Changes to a minibinder against a hypothetical protein

Our target was a protein annotated only as hypothetical, and the sequence used may be a single domain of it: MYEEMLGRPASAPEKKMLDAGFIPDIKFGQKVSTTSMGRLVIGKVDGIVLFAIPHFPGAPGAQLAWCFRIEGLDHFLPQKFLHPVEE

We began with this 66-residue minibinder: GVRLVYFAWTTTIRPDDDSYVVVVYIIFVTENGREEEPPMVHPFPTLEDMRRWVERVRERLERRLR

Predicted starting complex, target first:
Amino acid sequence: MYEEMLGRPASAPEKKMLDAGFIPDIKFGQKVSTTSMGRLVIGKVDGIVLFAIPHFPGAPGAQLAWCFRIEGLDHFLPQKFLHPVEE
Amino acid sequence: GVRLVYFAWTTTIRPDDDSYVVVVYIIFVTENGREEEPPMVHPFPTLEDMRRWVERVRERLERRLR
């Protein structure tokens, strides 16, 4: 049961990865910061989804990665660009 | 200023819900050196929604480059 972690039921591929121990380090509702287009953005995570991210545009291969949307953004970004913010 | 040195994207279809997924890669050069924008990932239900979103990304790029 992964709903509390993700803020929604996990999809079949997501459940498979979670069962295998590939767990996001940031949870739904957690306050984080990032930089977007040169501006600091701070907000709570309002979406977490597993995406296949090409290593580069046009690459034959991709890496599965947990990606996060935060309040104030209209897109997801990978975990490594997010920094927890103390409340 | 700020210079755009890399802008590219790719699109795929996510099998579990048939959404279109776009990944955008952007690199700038600023006074502080090369800055990699976090990859921008967004699913869309239709290609029309994808087109609208990509246009908004382009507008944000133009504002950053001014």

The site on the target was largely nonpolar. It included the strand residues F51, I53 and F76, a loop carrying P54, F56 and P57, and another carrying M37, while D74 supplied a negative charge. All structures and effects here came from computation, not from experiment. Each variant was built on and compared with the best design so far, the incumbent, and every change was in the binder.

1. V21->M with E37->A was predicted to be strongly deleterious. M21 lay against target F51 as valine had, but A37 gave up glutamate's packing on target S36 and M37 and its hydrogen bond to the M37 backbone. Losing that loop anchor was the likelier cause.

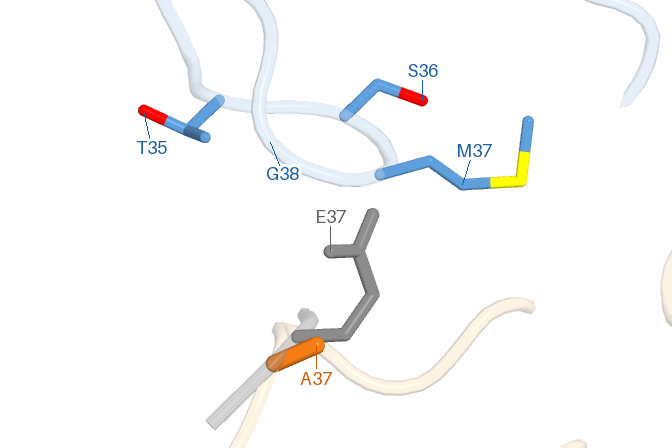
E37->A beside target S36 and M37, with the old side chain gray, the new one orange and target residues blue. These views use one predicted model apiece and draw its polar contacts as dashes; the text counts only contacts that most of the models share.

2. D16->L with M40->S was expected to give a much weaker binder. D16 had only grazed target S11 and P13, whereas M40 had rested on target M37 and H75. The variant could not be placed reliably, perhaps because small, polar serine could not replace that packing.

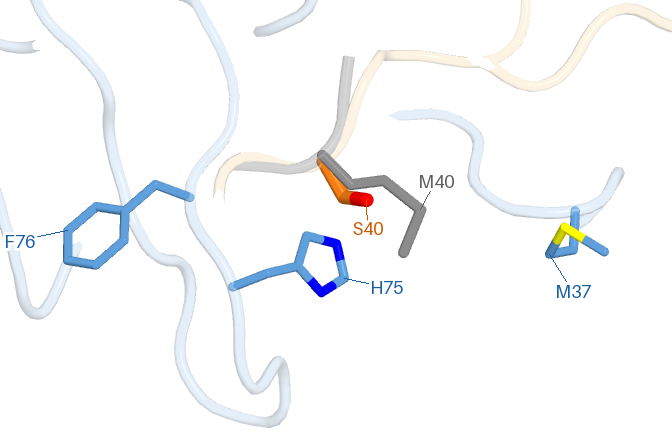
M40->S with target M37, H75 and F76.

3. For R14->K with P38->I, the predicted effect was strongly negative. R14 had lain against target F51, and P38 against target L77 and F81. No dependable complex emerged. Proline's rigidity may have shaped the binder loop, though either change could have been responsible.

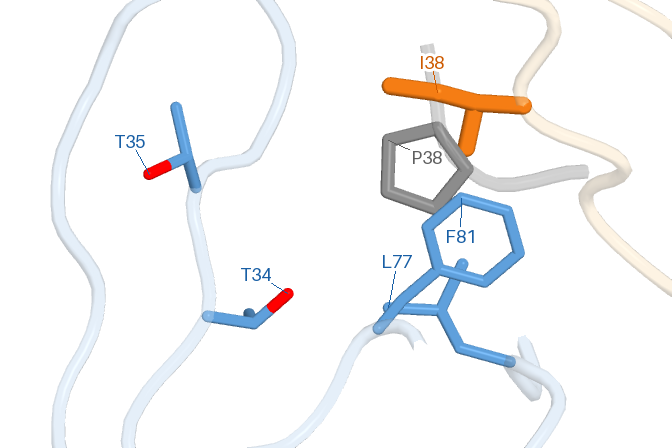
P38->I among target T34, T35, L77 and F81.

4. With V23->F and R60->I, the modelled interface deteriorated sharply. F23 extended valine's contact with target I53 to A52 and P54, while I60 traded a salt bridge to target D74 for packing on M37. The added nonpolar contact apparently could not offset the lost charge pair or possible crowding by the ring.

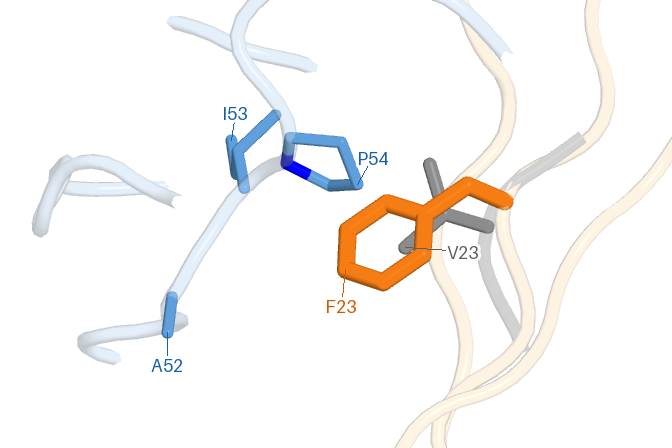
V23->F against target A52, I53 and P54.

5. The variant with V41->F and R56->K was predicted to bind worse. F41 kept valine's packing and its backbone hydrogen bond to target F76, and also reached target C67 and P78. However, K56 lost arginine's salt bridge to target D74, and binder A8, T10 and V23 lost packing, which may have outweighed the gains.

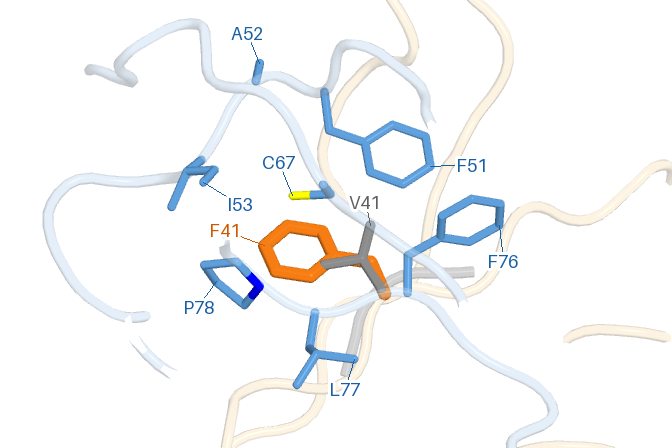
V41->F amid target F51, I53, C67, F76 and P78.

6. Y25->F with E37->Q was predicted to be beneficial, and this variant became the incumbent. Without the hydroxyl, F25 packed against target P54 instead of hydrogen bonding to its backbone, and still met F56 and P57. Q37 bonded to the backbone of target G38 instead of M37. A purely nonpolar ring plausibly suited the proline-rich loop, but the two changes were not separated.

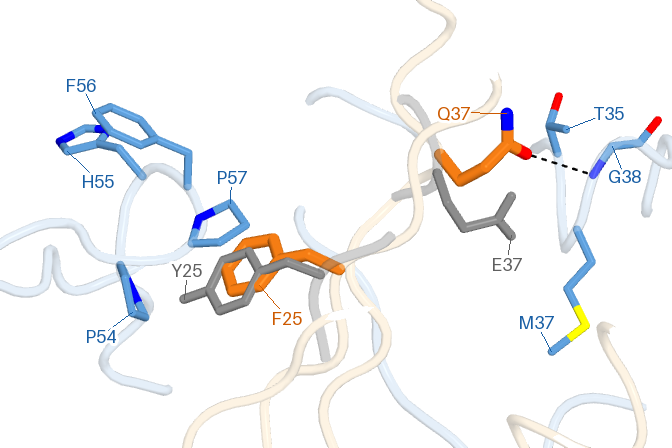
Y25->F and E37->Q with target M37, G38, P54, F56 and P57.

7. Q37->Y with R64->A was predicted to be highly deleterious. Q37 had bonded to the backbone of target G38, and R64 had leaned on target M37 and R39. No trustworthy binding arrangement was found, possibly because both changes disturbed the hold on one target loop.

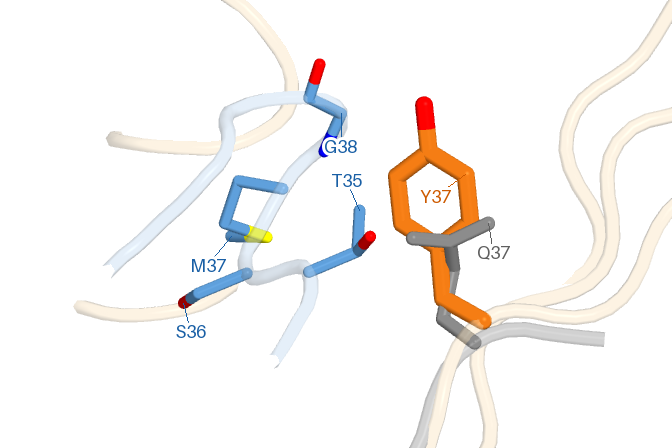
Q37->Y near target T35, S36, M37 and G38.

8. T12->I with R64->E had a negative predicted effect. I12 packed on target A52 and P54, where threonine had only brushed A52. E64 replaced a like-charge approach to target R39 with a salt bridge but left target M37. These mostly attractive contacts did not readily explain the result.

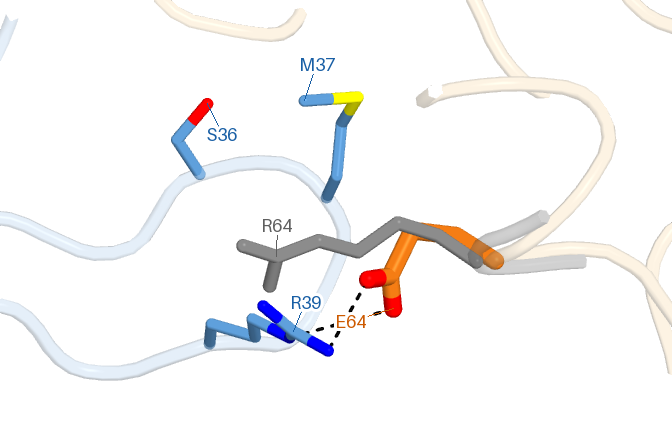
R64->E with target S36, M37 and R39.

9. P39->M with R64->Q was expected to make a far weaker binder. M39 kept target F81 but lost P78, and Q64 exchanged packing on target M37 and R39 for a hydrogen bond to the M37 backbone. Binder F28 also left M37, so reduced nonpolar coverage may have contributed.

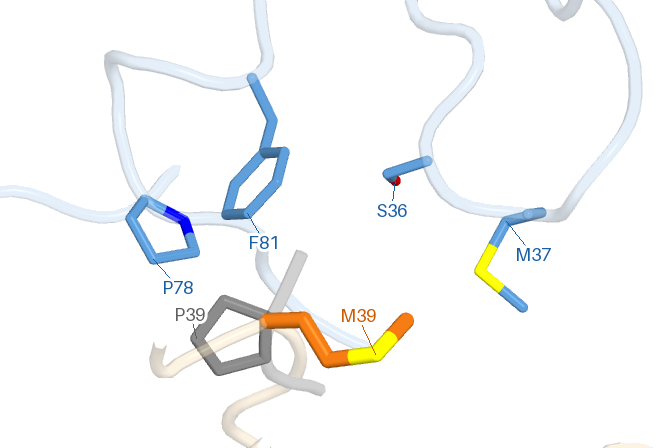
P39->M with target S36, M37, P78 and F81.

10. With P15->V and R60->I, the design was predicted to bind much worse. V15 settled on target P13, which proline had only skimmed. I60 lost both the packing on target M37 and the salt bridge to D74. This second setback involving I60 suggested that the arginine mattered.

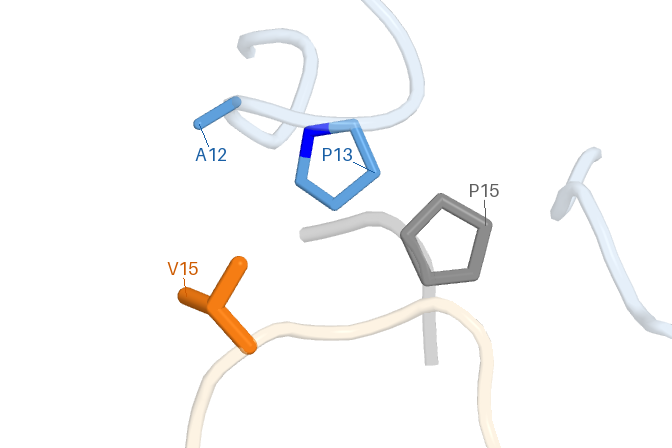
P15->V near target A12 and P13, with the old binder overlaid on the new pose.

11. After D16->E and M40->R, the modelled interface deteriorated. E16 stayed on target P13 but lost a hydrogen bond to S11. R40 kept target H75 and bonded to S36, but left M37. A charged group was probably a poor substitute for methionine here.

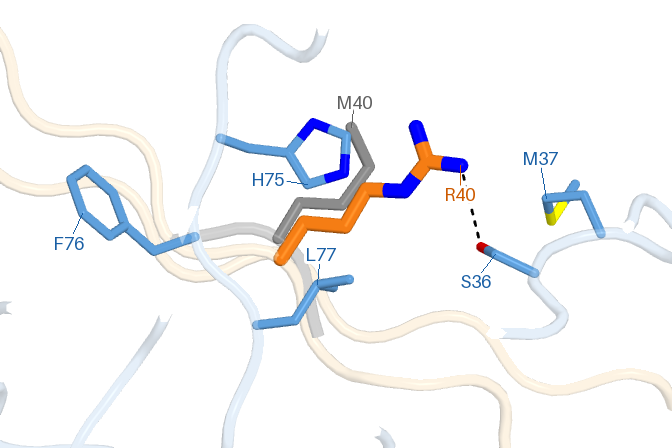
M40->R with target S36, M37 and H75.

12. V23->T with H42->R had a positive predicted effect, and both changes were carried forward. T23 kept target P54 while releasing I53. R42 preserved histidine's hydrogen bond to the backbone of target D74, adding a salt bridge to its side chain and packing on H75. The new charge pair offered a plausible explanation, although it was not tested alone.

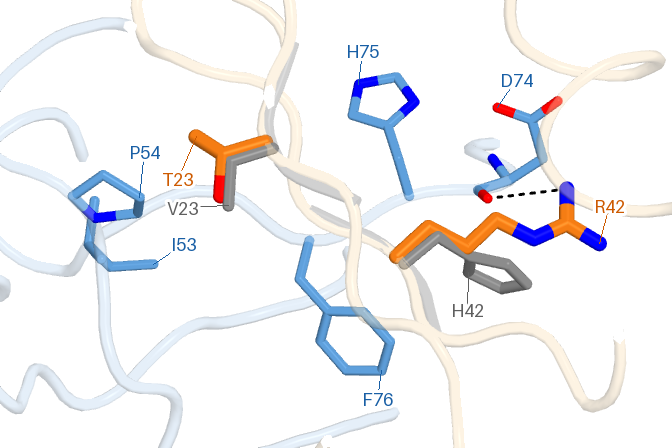
H42->R and V23->T with target I53, P54, D74 and H75.

13. The variant with D16->L and L61->A was predicted to bind better and became the incumbent. Both positions kept their partners, target P13 and M37 respectively. Elsewhere, binder T12 gained a hydrogen bond to the backbone of target A52, and Q37 switched its bond from target G38 to M37. Leucine may have suited the nonpolar proline better than aspartate did. Its acceptance here also pointed to M40->S as the problem in variant 2.

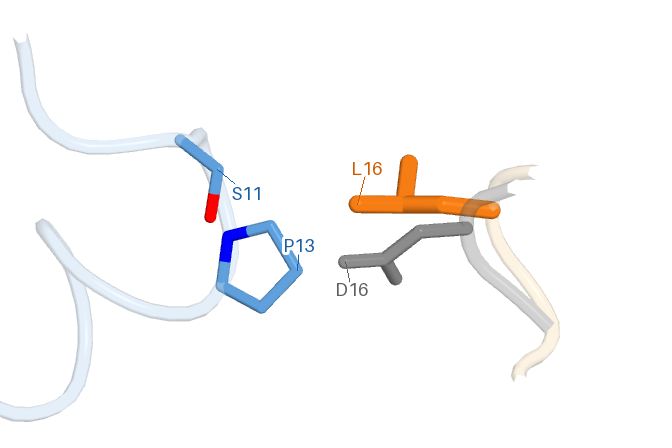
D16->L beside target S11 and P13.

14. G1->S with R64->L was predicted to be deleterious. Position 1 had no lasting target contact in either form, and L64 touched target M37 as arginine had. Binder R60, however, lost its salt bridge to target D74, suggesting an indirect cost.

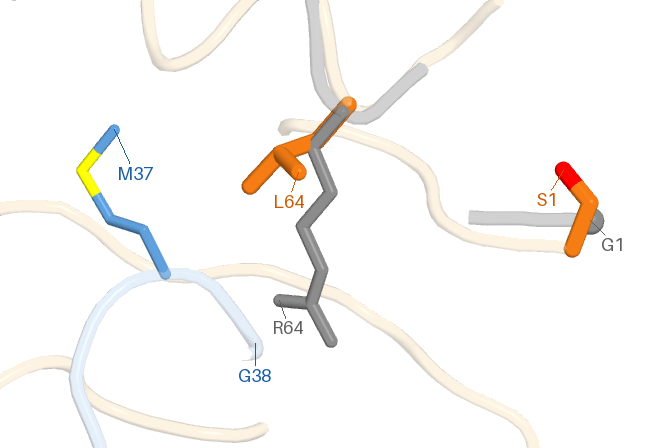
R64->L and G1->S with target M37 and G38.

15. W9->M with T11->Y was expected to yield a weaker binder. Neither position engaged the target steadily before or after. On the same binder strand, Y6 lost target P57 and T12 lost its bond to target A52, so the changes may have shifted that strand.

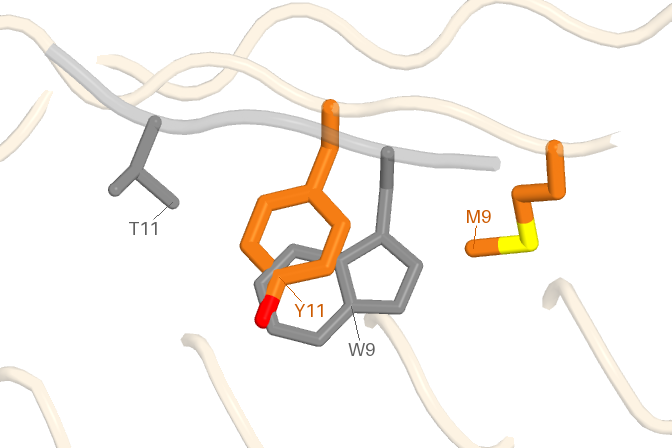
W9->M and T11->Y, with the old binder overlaid on the new pose and no target residue near enough to draw.

16. With F28->D and R64->P, the modelled interface deteriorated greatly. Both old residues had covered target M37, and neither replacement held any steady contact. Aspartate is a poor partner for methionine, and proline may also have disrupted the binder's helix.

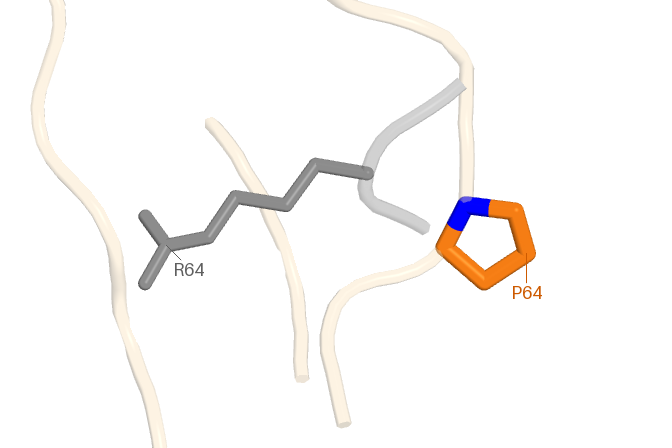
R64->P, with the old binder superimposed on the new pose and no target residue within drawing range.

17. F25->Y with E35->I had a negative predicted effect. Y25 again hydrogen bonded to the backbone of target P54 rather than packing on it, and I35 lost glutamate's faint touch on target G38. Together with variant 6, this suggested that packing was worth more here than the hydroxyl.

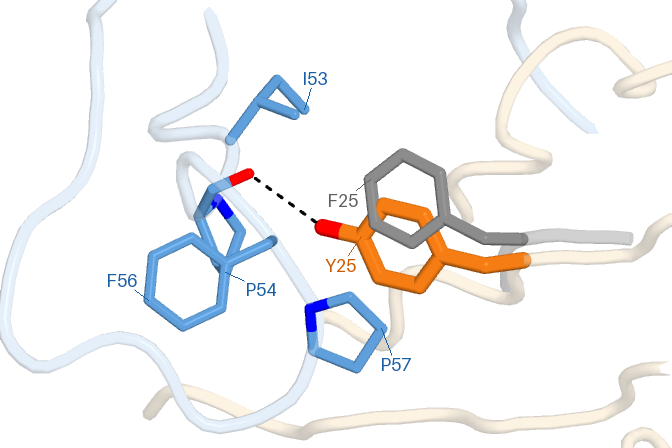
F25->Y with target I53, P54, F56 and P57.

18. F25->L with M40->L was predicted to be roughly neutral, and the incumbent stayed. L25 kept target P54 and P57 but lost F56, while L40 rested on target H75 as methionine had. Leucine seemed an adequate nonpolar substitute at both positions, though opposing effects could have cancelled.

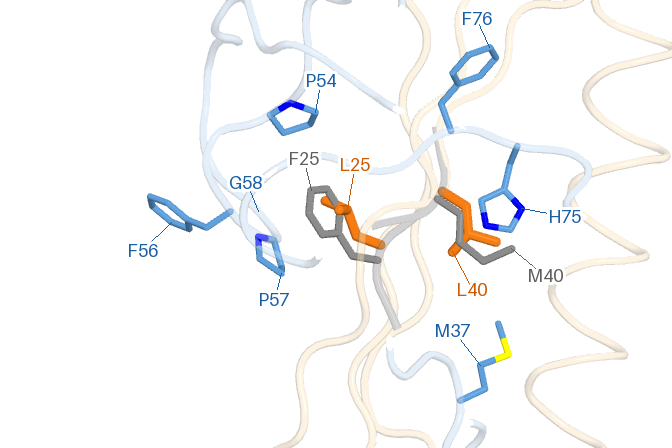
F25->L and M40->L with target P54, F56, P57 and H75.

The best design overall was variant 13, which carried D16->L, V23->T, Y25->F, E37->Q, H42->R and L61->A. It was predicted to bind far better than the starting design, and its interface was modelled with confidence.

Its sequence was: GVRLVYFAWTTTIRPLDDSYVVTVFIIFVTENGREEQPPMVRPFPTLEDMRRWVERVRERAERRLR

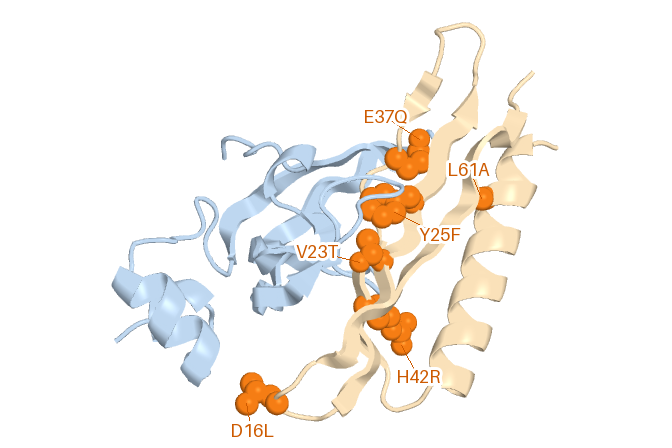
The whole final complex, with the target pale blue, the binder pale orange and side chains that differ from the start as orange spheres.

So what did this target want from a binder? Because changes came in pairs, preferences at single positions remained inferences. The predictions favored a binder strand paired with the backbone of target F76 through V41, whose side chain lay on target F51, I53 and F76. Beside it, they favored keeping binder P38 and P39 against target L77, P78 and F81, and methionine or leucine at position 40 against target H75. Phenylalanine or leucine at binder position 25 suited target P54 and P57, and the best design placed leucine at 16 against target P13.

The predictions also favored binder arginines near target D74, notably R42 and R60, with W53 adding a hydrogen bond. Target M37 was best kept covered by binder F28, R60 and R64, while Q37 bonded to its backbone and alanine sufficed at position 61.

They disfavored variants that removed R56, R60 or R64, put a polar residue at 40, replaced the loop prolines, or introduced phenylalanine at 23 or 41. Extra contacts from a larger side chain were no guarantee of better predicted binding when existing anchors were lost along the way.